Q: The target is a HIT domain-containing protein from the DPANN group.

Target sequence: MKSDDIFCKLYDVWKRDGKVIFENDHAYSILSVTPATPGHAIVIAKDHVKCLEELRGIALEGFVDAIPSTSLAIQGIYNSNPENMVRFYQSLKENPPVPPSADLAIRMLQDRNLRIKPDTAYNVGINVGGYAGQLVDHLHAQLFPRREKGPGMVTAMEKLLQE

Starting minibinder sequence: GLPPSVQELLRKNPELKRLLDALPEEQRLQFLHAIIMFLQNVDQVARARPEKAGKVERAKERFARGTIEAVRAQLAKNQ

A model of the two together, with the target as the first chain:
Amino acid sequence: MKSDDIFCKLYDVWKRDGKVIFENDHAYSILSVTPATPGHAIVIAKDHVKCLEELRGIALEGFVDAIPSTSLAIQGIYNSNPENMVRFYQSLKENPPVPPSADLAIRMLQDRNLRIKPDTAYNVGINVGGYAGQLVDHLHAQLFPRREKGPGMVTAMEKLLQE
Amino acid sequence: GLPPSVQELLRKNPELKRLLDALPEEQRLQFLHAIIMFLQNVDQVARARPEKAGKVERAKERFARGTIEAVRAQLAKNQ
């Protein structure tokens, strides 16, 4: 079931522009344009479903598989050339969709973990429903790679509050 | 329709709404995506850490001001 929501509409744009870092039949992922930590990514269901309960069988399997596959895709960006993540944030700084994305890109370029390939450590979160903070009724997960011990996902998001 | 918290941000910043409405659809969708993801994440910080609610509101204000400048710059490039 397709809809006119912004994630449905933006898939073709991001695919055309080479921004999709992983996809299967049921999900795709991009690097965040409002990054909290280096490698921050969003995994998005291809079908317009709003919650996990609407996925079954191979669609659920495909969406869930996209989460670790995106972690591996991020590692692959580093394996190909450690400077690839630097180039992504340099491009985001120079051509941001919004200037705060340029500020956030600058913070990524200054982050001591920028050039450190994350291993298999990451936080993943899904907001399902408005009371949980879901703003768009289109199922997506956020993935935050970690390279060091830390207190968790909210602490990564708190970096968005810095000046 | 836009999510309520996005509508609230645009209501508080009518210049931003006007500028976004002037963008071609593809560009407007990319700006809206960035706005939505930022708001979703900073609102989660405010819920998890209520003592930071003031800092979250200030971050939203800075984000809105910066976004106005960006949309103006994009509209200028479109000429």

A: All structures and binding changes here are computed rather than measured, and reflect how a structure prediction model judges each variant's interface.

Q: What do His33→Tyr and Ala59→Lys do in the binder?

A: The candidate is predicted to bind more weakly, so the starting design remains the current lead. Tyr33 keeps histidine's contacts with target Phe7, Leu10 and Trp14, and adds Ile30 and Val33. Lys59 gives up alanine's contact with target Leu161 and hydrogen-bonds to the Gln162 backbone, but sits near the positive Arg107. Repulsion may contribute, though either mutation could be responsible.

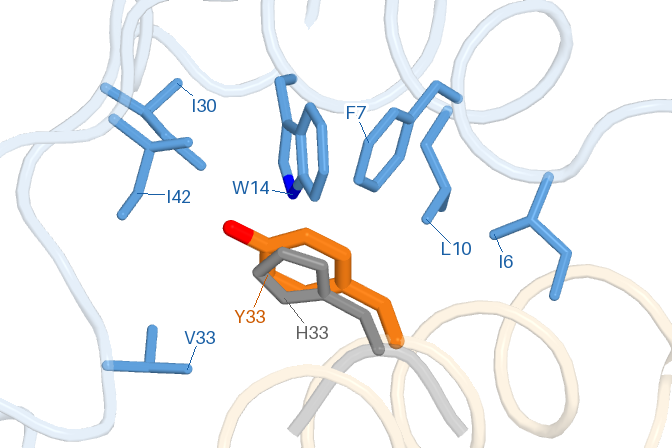
His33→Tyr near target Phe7, Leu10 and Trp14, with the old side chain gray, the new one orange and target residues blue. The close-ups each come from a single predicted structure, whose polar contacts are dashed; some don't hold up in repeat predictions, and the text doesn't count them.

Q: What about Val45→Phe?

A: Predicted binding is essentially unchanged, and valine stays. The ring trades target Met157 for Val154 and Leu161, while binder Arg49 loses its salt bridge to target Glu158. These gains and losses may cancel.

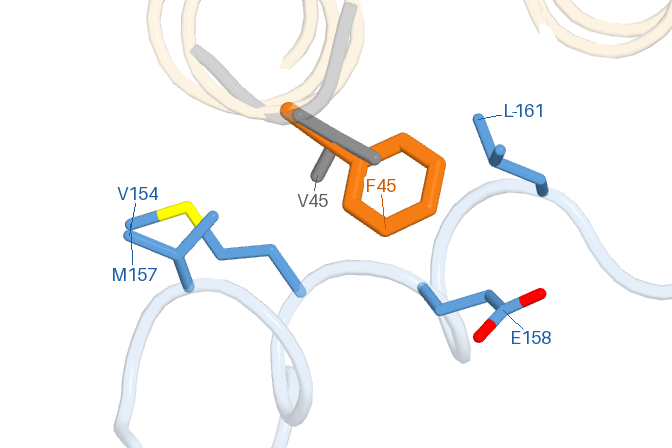
Val45→Phe with target Val154, Met157, Glu158 and Leu161.

Q: How do Gln40→Pro and Ala59→Ser fare?

A: The calculation strongly disfavors them, and both are dropped. Gln40 hydrogen-bonds to target His140 and the Leu135 backbone. Proline still touches Leu135 but makes neither bond, and probably strains the binder's third helix. Ser59 also loses alanine's contact with target Leu161, so the cost may be shared.

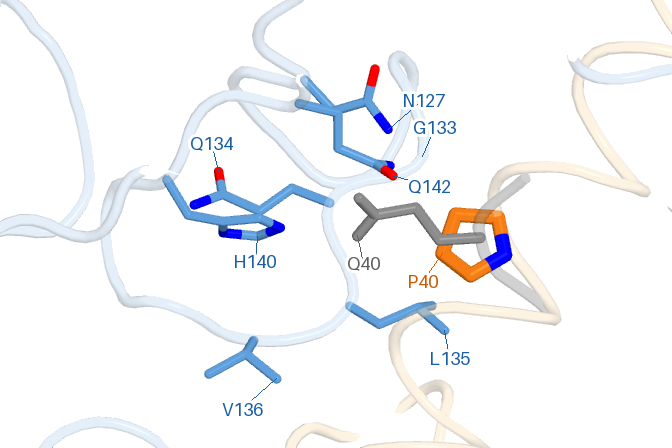
Gln40→Pro with target Leu135, Val136 and His140.

Q: And Pro3→Tyr with Leu39→Val?

A: Predicted binding holds level, so neither is kept. Pro3 touches target Leu135, and tyrosine extends this to Val136 and a hydrogen bond with Asp137. Val39 rests against Leu135, which leucine only grazes. The added contacts bring no evident benefit.

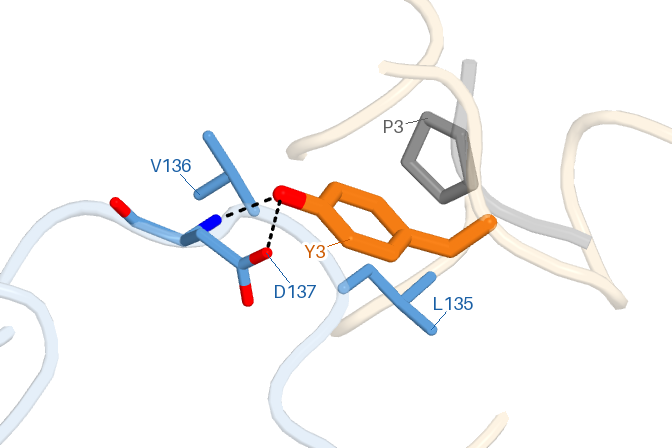
Pro3→Tyr with target Leu135, Val136 and Asp137.

Q: What happens with Ala70→Leu?

A: The calculation shows no real preference, and alanine stays. In the binder's fourth helix, leucine reaches beyond target Pro99 to Pro96 and Val98. Binder Phe31 loses Val98, however, so the larger side chain may simply redistribute the packing.

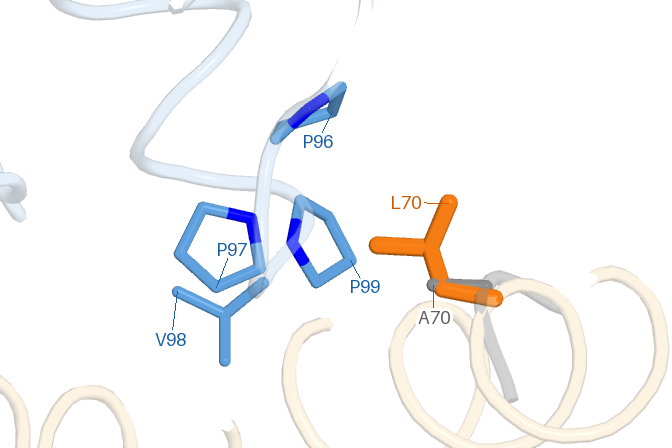
Ala70→Leu with target Pro96, Val98 and Pro99.

Q: What about Met37→Lys with Gln44→Arg?

A: This candidate is predicted to bind far worse and is set aside. In the current lead, Met37 lies against target Ile42, His140 and Gln142, while Gln44 hydrogen-bonds to Asn127 and touches Met157. The model cannot place the variant reliably, so its contacts are unknown. Burying positive charge at either site could be costly.

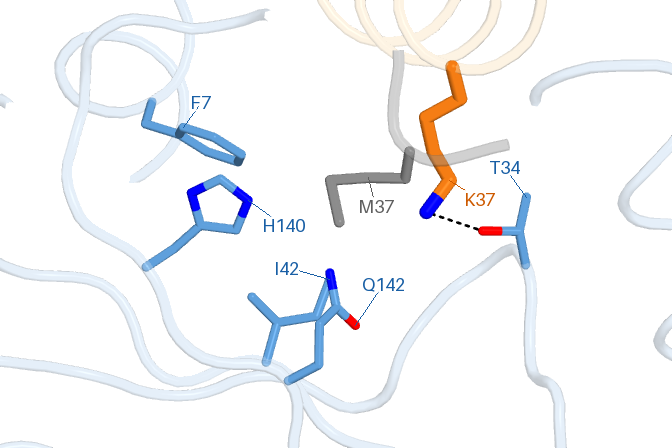
Met37→Lys with target Ile42, His140 and Gln142.

Q: How do Ala48→Glu and Gly66→Leu compare?

A: Predicted binding is about the same, and the current lead stands. Glu48 touches target Val154 just as alanine does, without finding a charged partner. Gly66 skims target Pro99 and Pro100, whereas leucine meets Asp103, an unlikely source of hydrophobic gain.

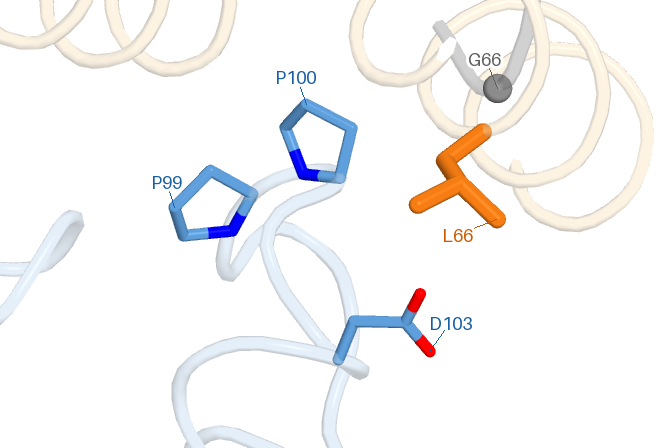
Gly66→Leu with target Pro99, Pro100 and Asp103.

Q: And Asn41→Lys?

A: It is disfavored by the calculation, so asparagine stays. Both residues touch target Met157 and Leu160, but lysine replaces the hydrogen bond to Gln142 with one to Thr34 and also reaches His40. Binder Met37 loses Gln142 too. A short, neutral amide seems to suit this partly hydrophobic site better than a long, charged chain.

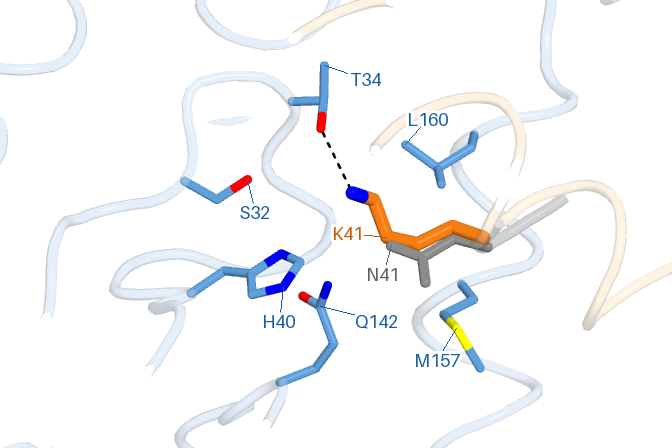
Asn41→Lys with target Thr34, His40, Gln142, Met157 and Leu160.

Q: What do Glu25→Asp and Ala34→Pro do?

A: The candidate is predicted to bind more tightly and becomes the current lead. The shorter Asp25 loses the salt bridge to target Lys9. Pro34 keeps alanine's contact with target Val98 and adds Pro97, while binder Gln44 and Arg47 gain hydrogen bonds to the backbone of target Ala132 and Tyr131. Proline's ring may seat the helix better against this nonpolar loop, although its effect is not isolated.

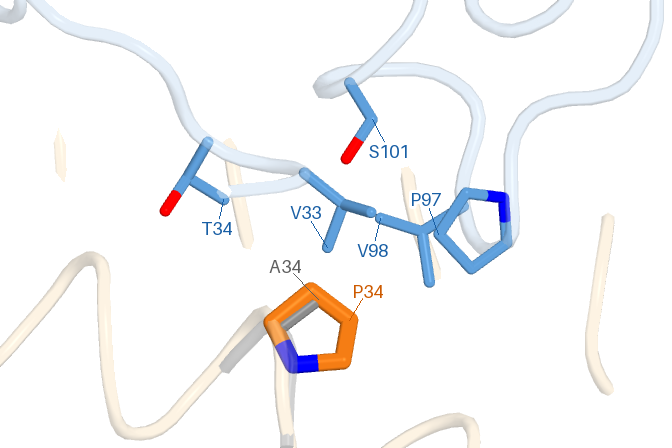
Ala34→Pro with target Pro97 and Val98.

Q: What about Glu26→Ser with Asp43→Lys?

A: Predicted binding is much weaker, and neither carries forward. Serine gives up glutamate's contact with target Val13. Position 43 only brushes target Leu135 with either side chain, and binder Ile36 loses that leucine. These modest changes do not explain so large a drop.

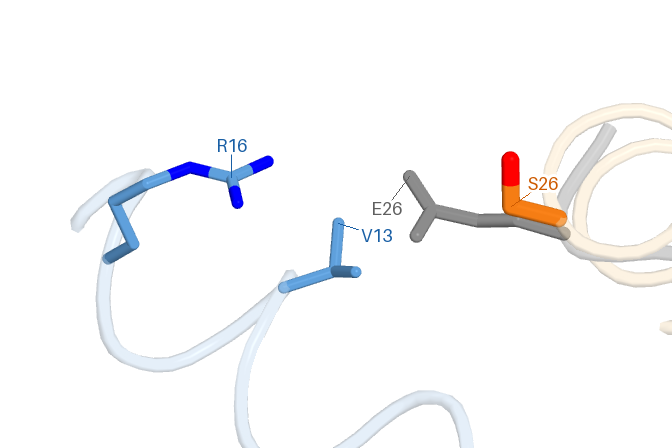
Glu26→Ser with target Val13 and Arg16.

Q: How does His33→Phe fare?

A: It is predicted to bind worse, so histidine stays. Phenylalanine retains target Phe7, Leu10 and Trp14 and adds Ile6, Ile30, Val33 and Ile42. Farther along the helix, however, binder Gln44 loses its hydrogen bonds to target Asn127 and Ala132. A larger ring may shift the helix unfavorably, which would also fit the tyrosine result.

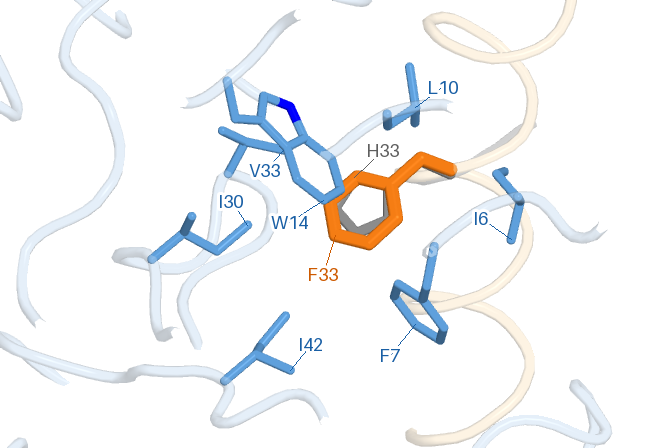
His33→Phe with target Ile6, Phe7, Leu10, Trp14 and Ile30.

Q: And Val42→Leu with Arg58→Asn?

A: The pair is heavily disfavored by the calculation and is discarded. Leu42 touches target Leu160 and Leu161 as valine does, and position 58 has no lasting target contact before or after. Binder Phe31, Ile36 and Gln44 lose contacts while others gain them. This suggests a shifted fit, but the cause is unclear.

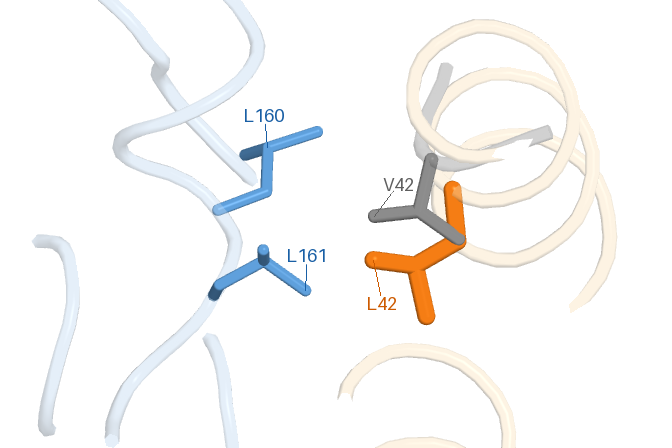
Val42→Leu with target Leu160 and Leu161.

Q: What happens with Gly1→Phe and Pro34→Ala?

A: Predicted binding weakens, and the current lead is retained. Phe1 loses glycine's backbone hydrogen bond with target Met1. Ala34 touches target Pro99 instead of Pro97 and Val98, and the binder's hydrogen bonds to the Ala132 and Tyr131 backbone disappear. That is consistent with a useful Pro34, though the terminal mutation could also matter.

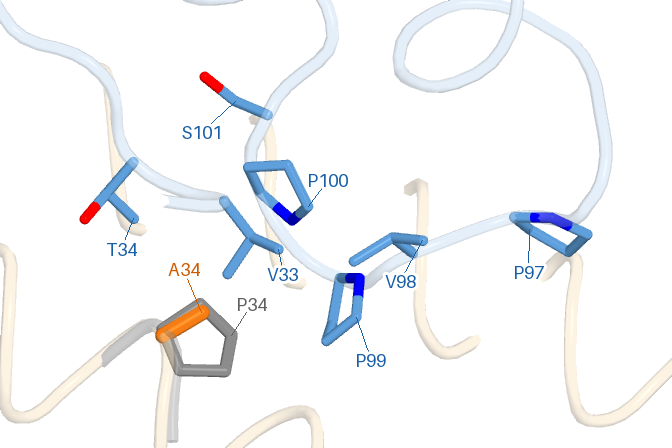
Pro34→Ala with target Pro97, Val98 and Pro99.

Q: What about Pro3→Ser?

A: The calculation favors it, making this candidate the current lead. Serine touches target Leu135 just as proline does, and binder Gln44 loses its hydrogen bond to target Asn127. The contacts do not account for the gain, though a more flexible loop at the binder's start might help.

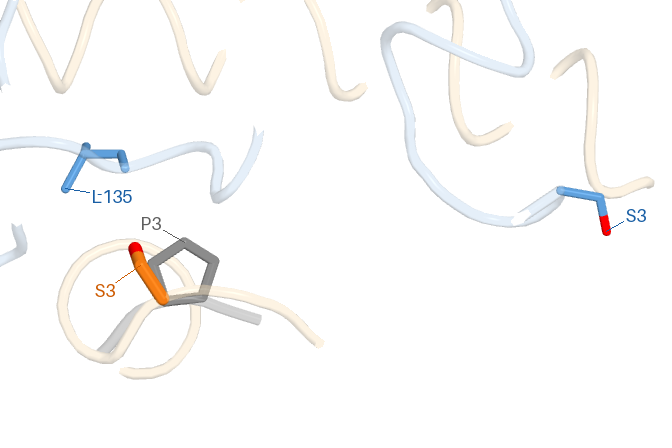
Binder Pro3→Ser with the target's Ser3 and Leu135.

Q: How do Glu26→Val and Gln40→Glu fare?

A: Predicted binding is stronger, and both join the current lead. Val26 gives up a salt bridge to target Arg16 and only lightly meets Leu10 and Val13, while binder Gln30 gains contact with Leu10. Glu40 preserves the hydrogen bonds to target His140 and the Leu135 backbone, and a carboxylate may accept them more strongly. Either mutation could supply the gain. Evidently Glu26 is replaceable, so its removal alone may not explain the earlier drop with Ser26 and Lys43.

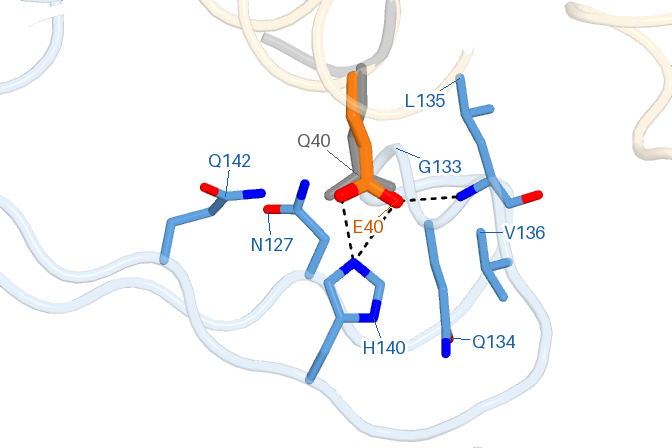
Gln40→Glu with target Leu135, His140 and Gln142.

Q: And Leu39→Asp?

A: There is little change in predicted binding, and leucine stays. Aspartate largely loses leucine's contact with target Leu135, while binder Ser3 switches from touching that residue to hydrogen-bonding with its backbone. Together with the valine result, this suggests a tolerant position.

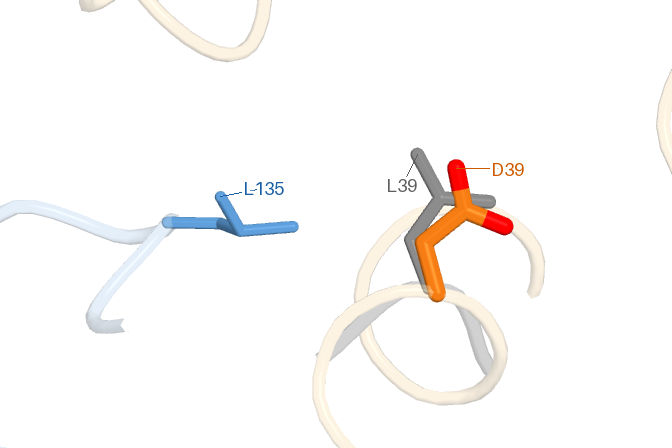
Leu39→Asp with target Leu135.

Q: What does Val56→Met do?

A: The candidate is predicted to bind more weakly and is not kept. Valine sits against target Leu161, which methionine hardly reaches despite its length, and binder Lys52 loses its packing with target Glu158. A compact, branched side chain probably fits this spot better.

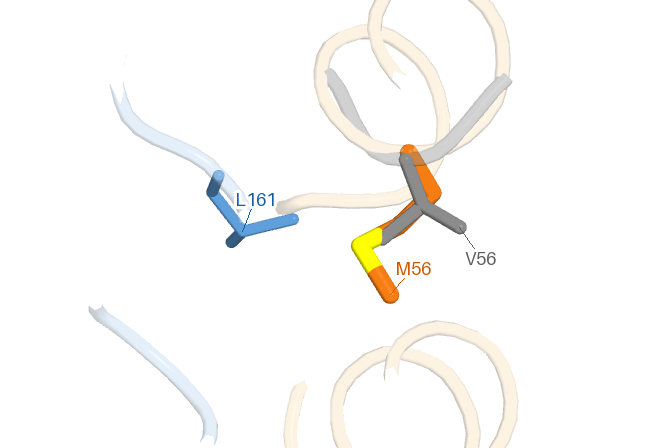
Val56→Met with target Leu161.

Q: What about Gln44→Arg with Ala59→Asp?

A: Predicted binding is far weaker, so both are dropped. In the current lead, Gln44 hydrogen-bonds to the backbone of target Ala132 and touches Met157, while Ala59 meets Leu161. The variant's placement is too uncertain to read contacts from. Both candidates with Arg44 behave this way, which casts suspicion on it, but each carries another mutation.

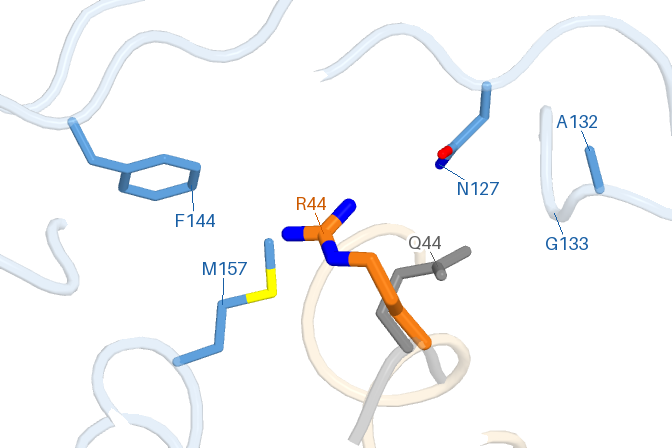
Gln44→Arg, with the variant laid onto the earlier design's pose, near target Asn127, Ala132 and Met157.

Q: Which design comes out best overall?

A: The current lead, carrying Pro3→Ser, Glu25→Asp, Glu26→Val, Ala34→Pro and Gln40→Glu. It is predicted to bind far better than the starting design, and its modelled interface is confident.

Final sequence: GLSPSVQELLRKNPELKRLLDALPDVQRLQFLHPIIMFLENVDQVARARPEKAGKVERAKERFARGTIEAVRAQLAKNQ

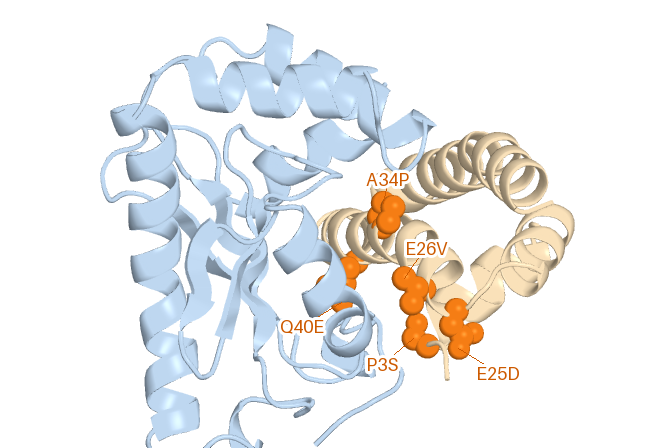
The whole final complex, with the target pale blue, the binder pale orange and side chains that differ from the start as orange spheres.

Q: What does this target want from a binder?

A: The predictions favor a well-seated third helix that combines nonpolar packing with a few precise hydrogen bonds. Binder His33 lies by target Ile6 and Trp14, Pro34 against Pro97 and Val98, and Met37 against Phe7, Ile42 and His140. The polar anchors are Glu40 to target His140 and the Leu135 backbone, Asn41 to Gln142, and Gln44 and Arg47 to the Ala132 and Tyr131 backbone.

Around target Leu161, the predictions favor compact nonpolar side chains such as binder Val42, Val56 and Ala59, with Arg49 and Lys52 pairing with nearby target Glu158. Serine is preferred at binder position 3, while positions 39, 45 and 70 appear tolerant.

On the evidence of single mutations, the calculation disfavors Phe33, Lys41 and Met56. Pairs of mutations also warn, less certainly, against Pro40, Leu42, positive charge at 37, 43 or 44, and polar residues at 59. Extra contacts alone do not reliably improve predicted binding, so the predictions favor side chains that fit while preserving the interactions around them.